# Mutations in a minibinder against an ArsR family transcriptional regulator

The target was an ArsR family transcriptional regulator from Mycobacteriales.

Target sequence: MSGREELLDLADRWAGLFKLLGDPTRLRLLAVMHHRAPGTATVTDLAEATGVRVATASAALRAMEAAGVVSGERVGREVRYTLDNSRIHDVLHHVGFSHDSYSHESLD

Starting binder sequence: SPSLEGLSFEEKITTILARGFLYYFEKSNELRRSVAAAVANGDIDDDPDEVDAILDERLDEIAEETEEIVEAAIEDLLDQ

Predicted starting complex, target first:
């Protein structure tokens, strides 16, 4: 497979990621995770910080984990999530989606 | 789109993707506002399943548009 084909396939893969990440709730979850130390944010913490129901946050986090955007680690009865995809992190940072941009009133 | 001058190849790719994401984000927000207005106006039934289906279909269309924009930008980059 040529490097050209791999780069053009990137556009197709990112079409799905644009849809996944273009949701305001998911962006808020990512912003909160970026602000927290890796592996410290539980689903309940993220739901509270973003003002959504735990079920909504859980569904969003599982979708993002399945897409390789975040990783979950089970600690006891909880799952803790980390934003650990460097290219997605760099893209979000490039458009100005930093923790400062999403930490307070800029989220709504 | 304008200048990618002075960026490394990887930085150019990241910029192209970021511009695609910004396009998607802006269009999807416009769509969500338009659908919300249509529900409030009575043009679309206030049924969560129906609204979600309309959004999903239209968001897929925006994602396809964004893919075309990103692909064209990558092709232009590769032809230099």

All structures and effects on binding described here were predicted by computation, and none was measured.

## Trial 1: R32I

R32I, in binder helix 1, was predicted to weaken binding greatly, so the starting design remained the incumbent, the best design so far. Arg32 had formed a salt bridge with target Asp23, whereas the variant could not be placed reliably on the target. A short, nonpolar isoleucine cannot pair with a carboxylate, which may explain the loss.

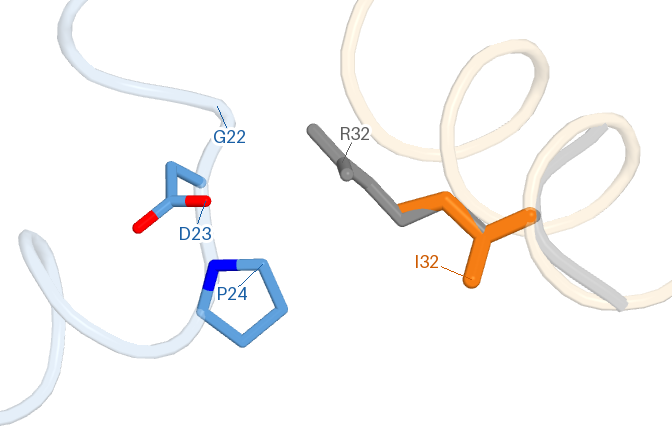
R32I overlaid on the earlier design's pose near target Gly22, Asp23 and Pro24, with the old side chain gray, the new one orange and target residues blue. Here and below, any dashes link polar atoms that lie close in one sampled model; the text counts only contacts that most of the models share.

## Trial 2: I74R and E75V

Together, I74R and E75V in helix 2 lowered predicted affinity and were dropped. Binder Ile74 had rested against target Leu7 and Leu8, and Glu75 against Leu8; the variant's binding mode was uncertain. A charged arginine plausibly suited these leucines poorly, although neither mutation was tested alone.

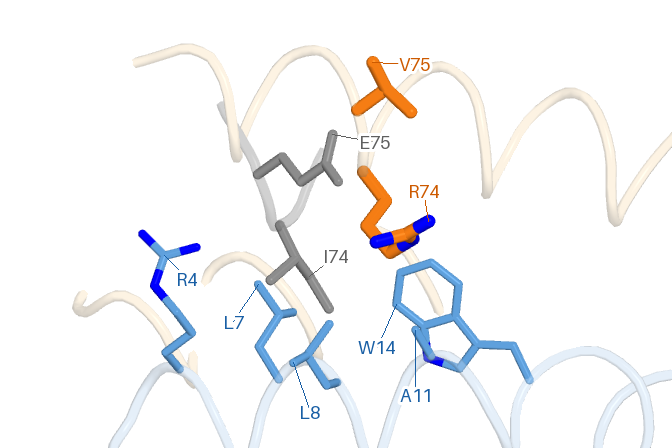
I74R and E75V with target Arg4, Leu7, Leu8, Ala11 and Trp14.

## Trial 3: D79Q

D79Q, near the end of helix 2, left predicted affinity essentially unchanged and was not kept. Glutamine lost the aspartate's salt bridge to target Arg4 and found no lasting partner, while binder Phe25 gained contact with target Leu107. The bridge appeared dispensable.

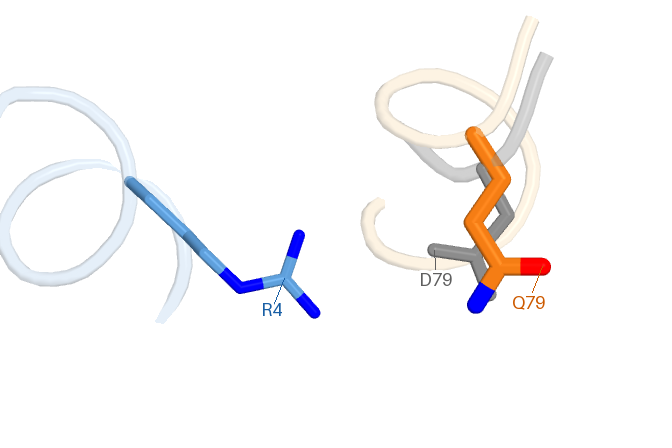
D79Q with target Arg4.

## Trial 4: D60T

The helix 2 mutation D60T was expected to reduce affinity, and the incumbent stood. Binder Asp60 had formed a salt bridge with target Lys19, and no dependable complex emerged with threonine. Removing the negative charge facing that lysine was a likely cause.

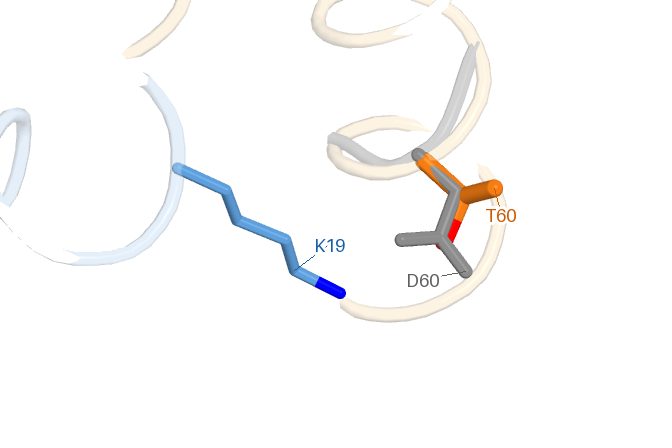
D60T overlaid on the earlier design's pose, with target Lys19.

## Trial 5: I13W

Predicted affinity was lower with I13W in helix 1, which was discarded. Binder Ile13 had only grazed target Leu7, Leu10 and Arg87. The tryptophan may have been too bulky for this space, but the variant's placement was too uncertain to show a clash.

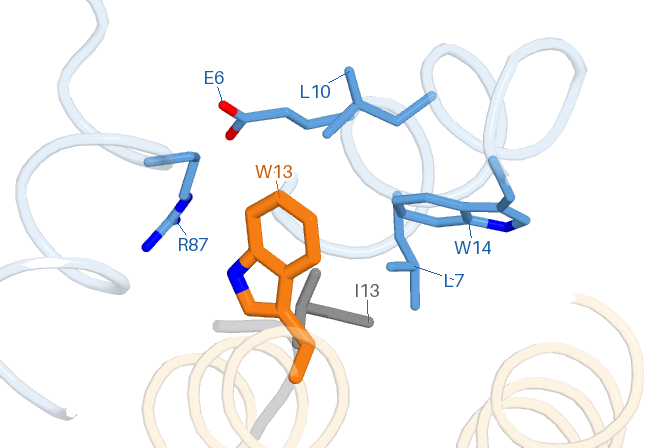
I13W with target Glu6, Leu7, Leu10, Trp14 and Arg87.

## Trial 6: L78V

L78V in helix 2 made no appreciable difference to predicted binding, so leucine stayed. It had lain against target Arg4 and Leu7, whereas the shorter valine reached only Arg4. Contact with Leu7 from this position seemed to contribute little.

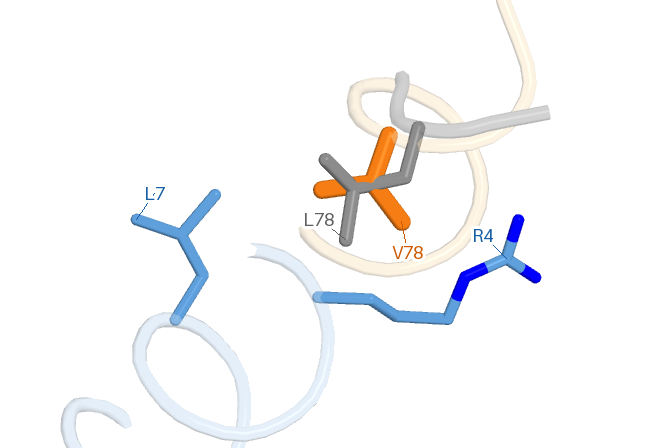
L78V with target Arg4 and Leu7.

## Trial 7: R32K and D60N

Combining R32K in helix 1 with D60N in helix 2 was predicted to weaken binding severely, and neither was retained. The original residues had formed salt bridges with target Asp23 and Lys19, respectively; the variant had no well-defined bound position. Lysine keeps arginine's charge with less reach, and asparagine keeps aspartate's shape without its charge. Either change, or both, could have been responsible.

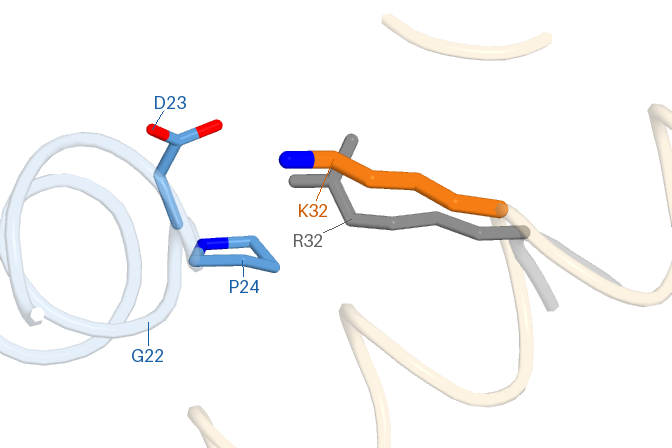
R32K overlaid on the earlier design's pose, with target Gly22, Asp23 and Pro24.

## Trial 8: E67K

E67K in helix 2 was expected to enhance affinity greatly, and the variant became the incumbent. Binder Glu67 had touched target Ala11, Asp12 and Ala15, bringing its negative charge close to that of Asp12. Lysine stayed against Asp12 and Ala15 and formed a salt bridge with the aspartate. Turning repulsion into attraction probably accounted for the gain.

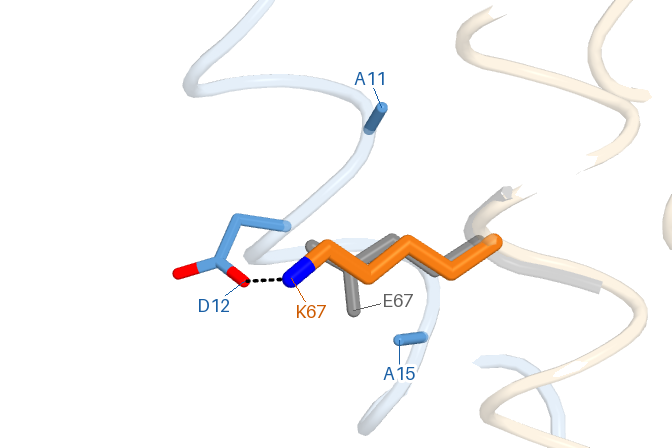
E67K with target Ala11, Asp12 and Ala15.

## Trial 9: I74F and E75N

With I74F and E75N in helix 2, predicted affinity was much higher, and both were carried forward alongside E67K. Binder Ile74 had contacted target Leu7 and Leu8, while phenylalanine lay against Leu7, Leu10 and Ala11. Binder Glu75 had only brushed target Arg4 and Leu8 in the incumbent, whereas asparagine hydrogen-bonded to Arg4. Elsewhere, binder Phe9 lost contact with target Leu7.

The ring may have covered the hydrophobic patch more fully, and the hydrogen bond may have helped, but their contributions could not be separated.

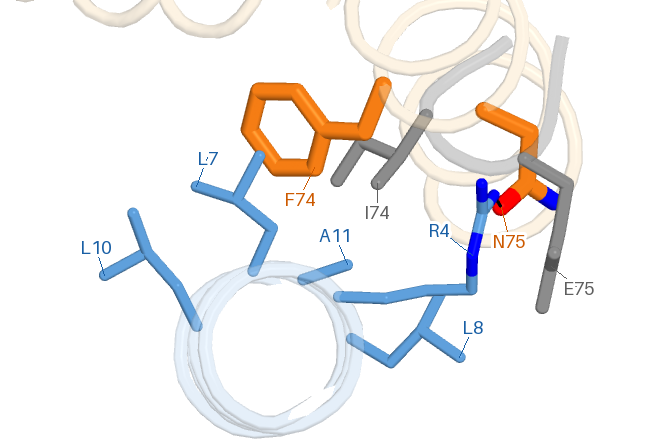
I74F and E75N with target Arg4, Leu7, Leu8, Leu10 and Ala11.

## Trial 10: I13V and E26A

The helix 1 pair I13V and E26A left predicted binding about the same and was not adopted. Valine preserved the isoleucine's contact with target Leu7, and binder position 26 had no persistent target partner before or after. Both positions appeared to tolerate a smaller side chain.

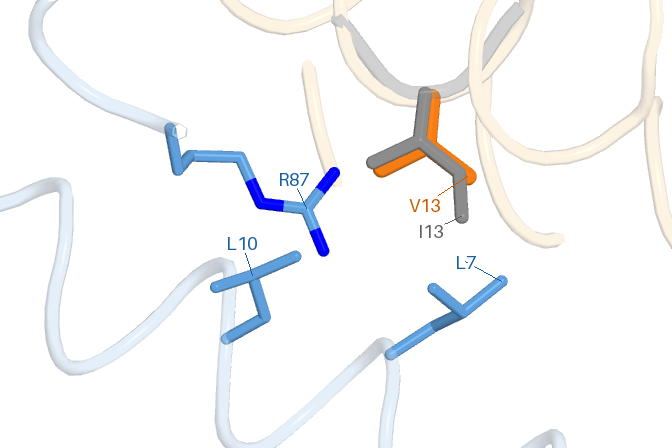
I13V with target Leu7, Leu10 and Arg87.

## Trial 11: E71R

E71R in helix 2 had little effect on expected affinity, and the incumbent was retained. Arginine kept the glutamate's contact with target Leu8 and added a salt bridge to Asp12. However, binder Lys67 lost its own bridge to Asp12 and its contact with target Ala11, and binder Leu59 parted from target Lys19. The new bridge seemed merely to replace the existing one.

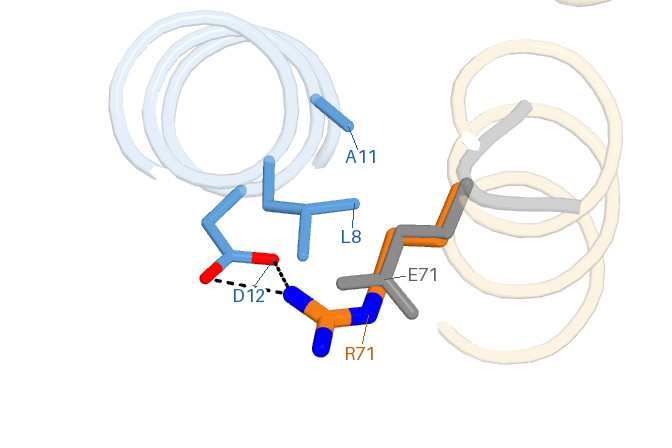
E71R with target Leu8, Ala11 and Asp12.

## Trial 12: D56N

Predicted affinity held steady with D56N in helix 2, which was not kept. The salt bridge to target Lys19 became a hydrogen bond, and binder Leu59 lost contact with that lysine. A neutral polar partner apparently sufficed here, perhaps because binder Asp60 still supplied a negative charge.

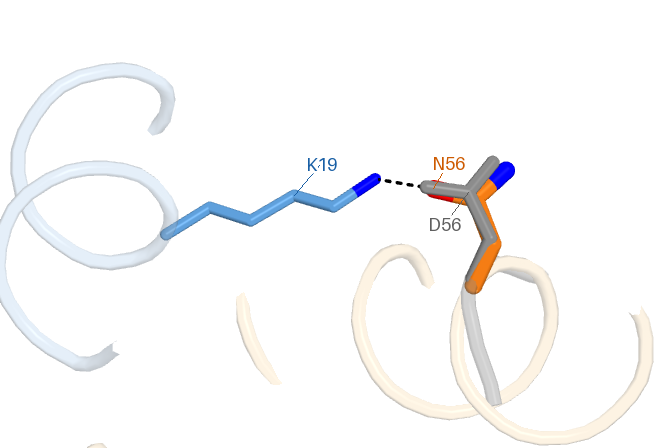
D56N with target Lys19.

## Trial 13: I13Y

I13Y in helix 1 was predicted to weaken binding sharply and was rejected. Isoleucine had contacted target Leu7; tyrosine also reached Leu10 and Arg87 and hydrogen-bonded to Trp14. Meanwhile, binder Leu17 exchanged target Leu10 for Phe18, and binder Leu59 and Lys67 lost contact with target Lys19 and Ala15, respectively. Taken with I13W, this suggested that a large aromatic residue here disturbed the wider fit, even when it added local contacts.

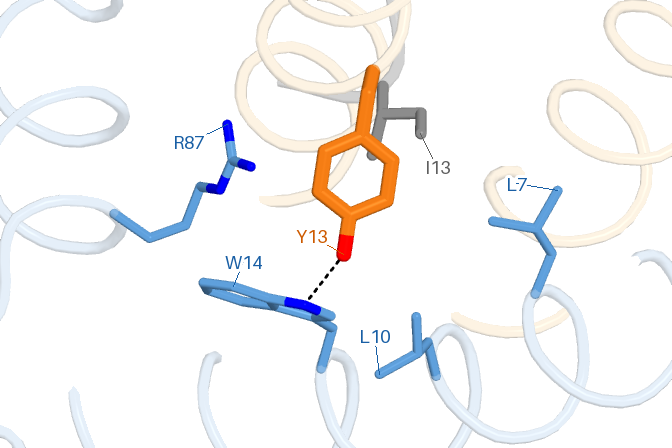
I13Y with target Leu7, Leu10, Trp14 and Arg87.

## Trial 14: L17F

Predicted affinity was far lower with L17F in helix 1, so the incumbent stood. Binder Leu17 had nestled among target Leu10, Trp14, Arg87 and Val91, and the variant yielded no trustworthy bound arrangement. The site probably lacked room for a larger, rigid ring.

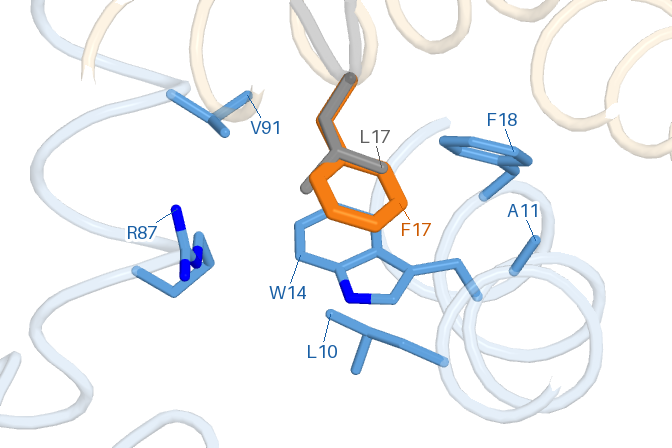
L17F with target Leu10, Ala11, Trp14, Phe18, Arg87 and Val91.

## Trial 15: F21L and F74W

F21L in helix 1 and F74W in helix 2 were together expected to reduce affinity greatly, and both were dropped. Binder Phe21 had contacted target Phe18, Leu21, Gly22, Leu27 and Val95; leucine no longer reached Gly22 or Leu27. Binder Trp74 kept the contacts with target Leu7, Leu10 and Ala11, but binder Leu17 lost Leu10 and binder Val70 lost Ala11. An underfilled site at position 21, crowding around position 74, or both could explain the result.

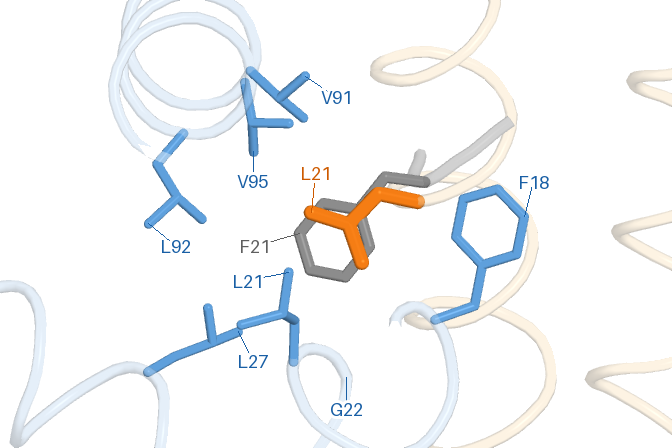
F21L with target Phe18, Leu21, Gly22, Leu27, Val91, Leu92 and Val95.

## Trial 16: L22W

L22W in helix 1 was predicted to neither strengthen nor weaken binding appreciably and was set aside. Tryptophan touched target Val95, as leucine had, and its extra bulk found no further steady partner.

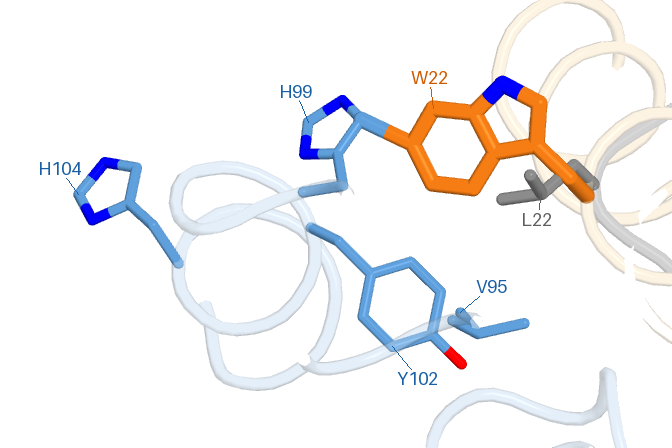
L22W with target Val95, His99, Tyr102 and His104.

## Trial 17: L22M

With L22M, expected affinity was comparable to the incumbent's, and leucine stayed. Methionine also preserved the contact with target Val95, suggesting that this position accepted hydrophobic side chains of quite different shapes.

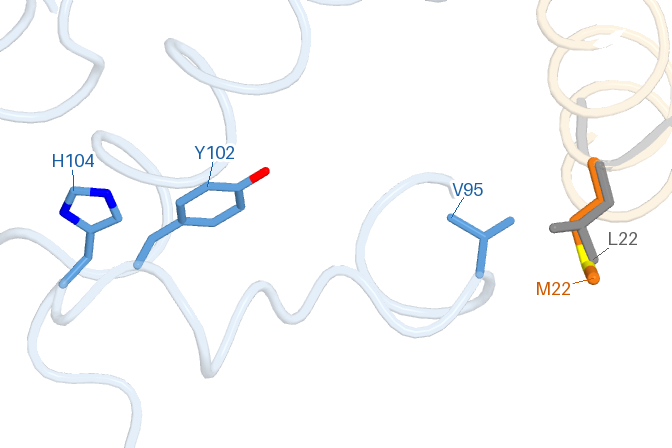
L22M with target Val95, Tyr102 and His104.

## Trial 18: D79Y

D79Y in helix 2 produced no clear shift in predicted affinity and was not adopted. Tyrosine made no stable target contact, and both the aspartate's salt bridge and binder Asn75's hydrogen bond to target Arg4 disappeared. As with D79Q, polar contacts to this arginine seemed to matter little.

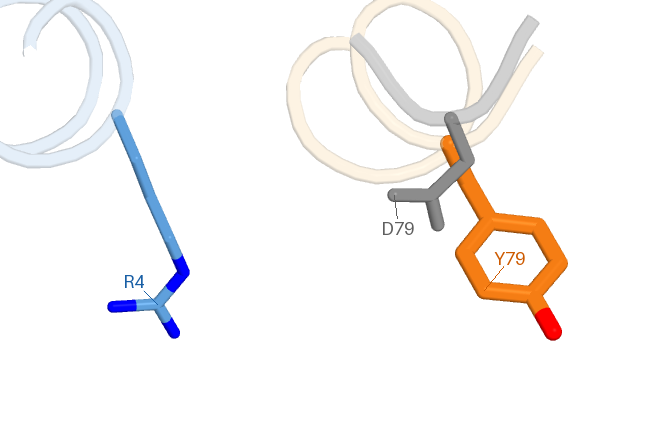
D79Y with target Arg4.

## Trial 19: F25L

F25L in helix 1 was predicted to strengthen binding, and the variant became the incumbent. Binder Phe25 had contacted target Leu27 in the previous incumbent, whereas leucine met both Gly22 and Leu27. Binder Phe21 also gained contact with target Val91. The smaller side chain may have let this part of the helix settle more closely.

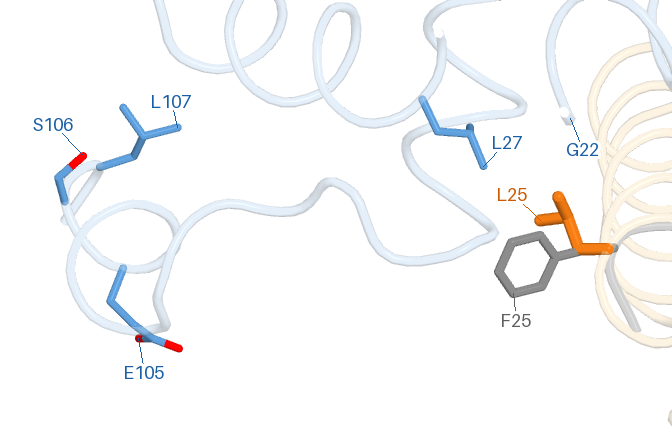
F25L with target Gly22, Leu27, Glu105, Ser106 and Leu107.

## The final design and the target's preferences

The best design overall carried F25L, E67K, I74F and E75N. Its predicted affinity was much higher than that of the starting design, and its interface was modelled with confidence.

Final binder sequence: SPSLEGLSFEEKITTILARGFLYYLEKSNELRRSVAAAVANGDIDDDPDEVDAILDERLDEIAEETKEIVEAAFNDLLDQ

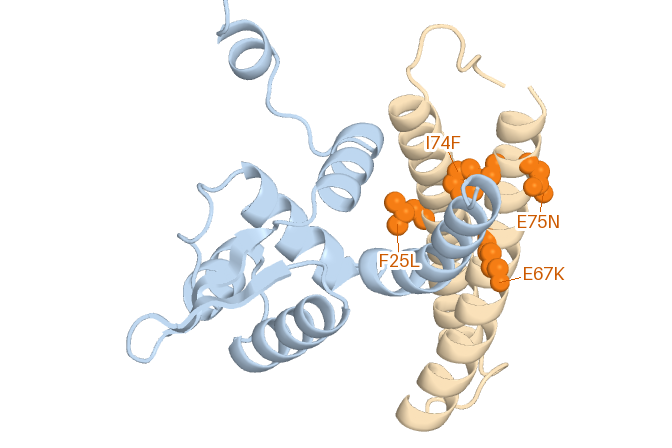
The final complex, with the target pale blue, the binder pale orange and the side chains that differ from the start as orange spheres.

The predictions favored a hydrophobic core of closely matched side chains. On binder helix 1, this meant Leu17 against target Trp14 and Arg87, Phe21 among target Phe18, Leu21, Leu27, Val91 and Val95, and Leu25 against target Gly22 and Leu27. On helix 2, it meant Phe74 over target Leu7, Leu10 and Ala11. The evidence for both binder phenylalanines came only from paired mutations.

Around this core, the predictions favored complementary charges: binder Lys67 opposite target Asp12, and binder Asp60 opposite target Lys19. They also favored keeping binder Arg32, although it lay against target Pro24 in the final model instead of bridging to Asp23. Binder positions 22, 26, 56, 71, 78 and 79 tolerated the substitutions tried without predicted benefit, and position 13 suited a modest aliphatic residue such as isoleucine or valine.

By the same predictions, the features to avoid in the binder were a negative charge at position 67, loss of the charge at position 32 or 60, and aromatic bulk at position 13 or 17.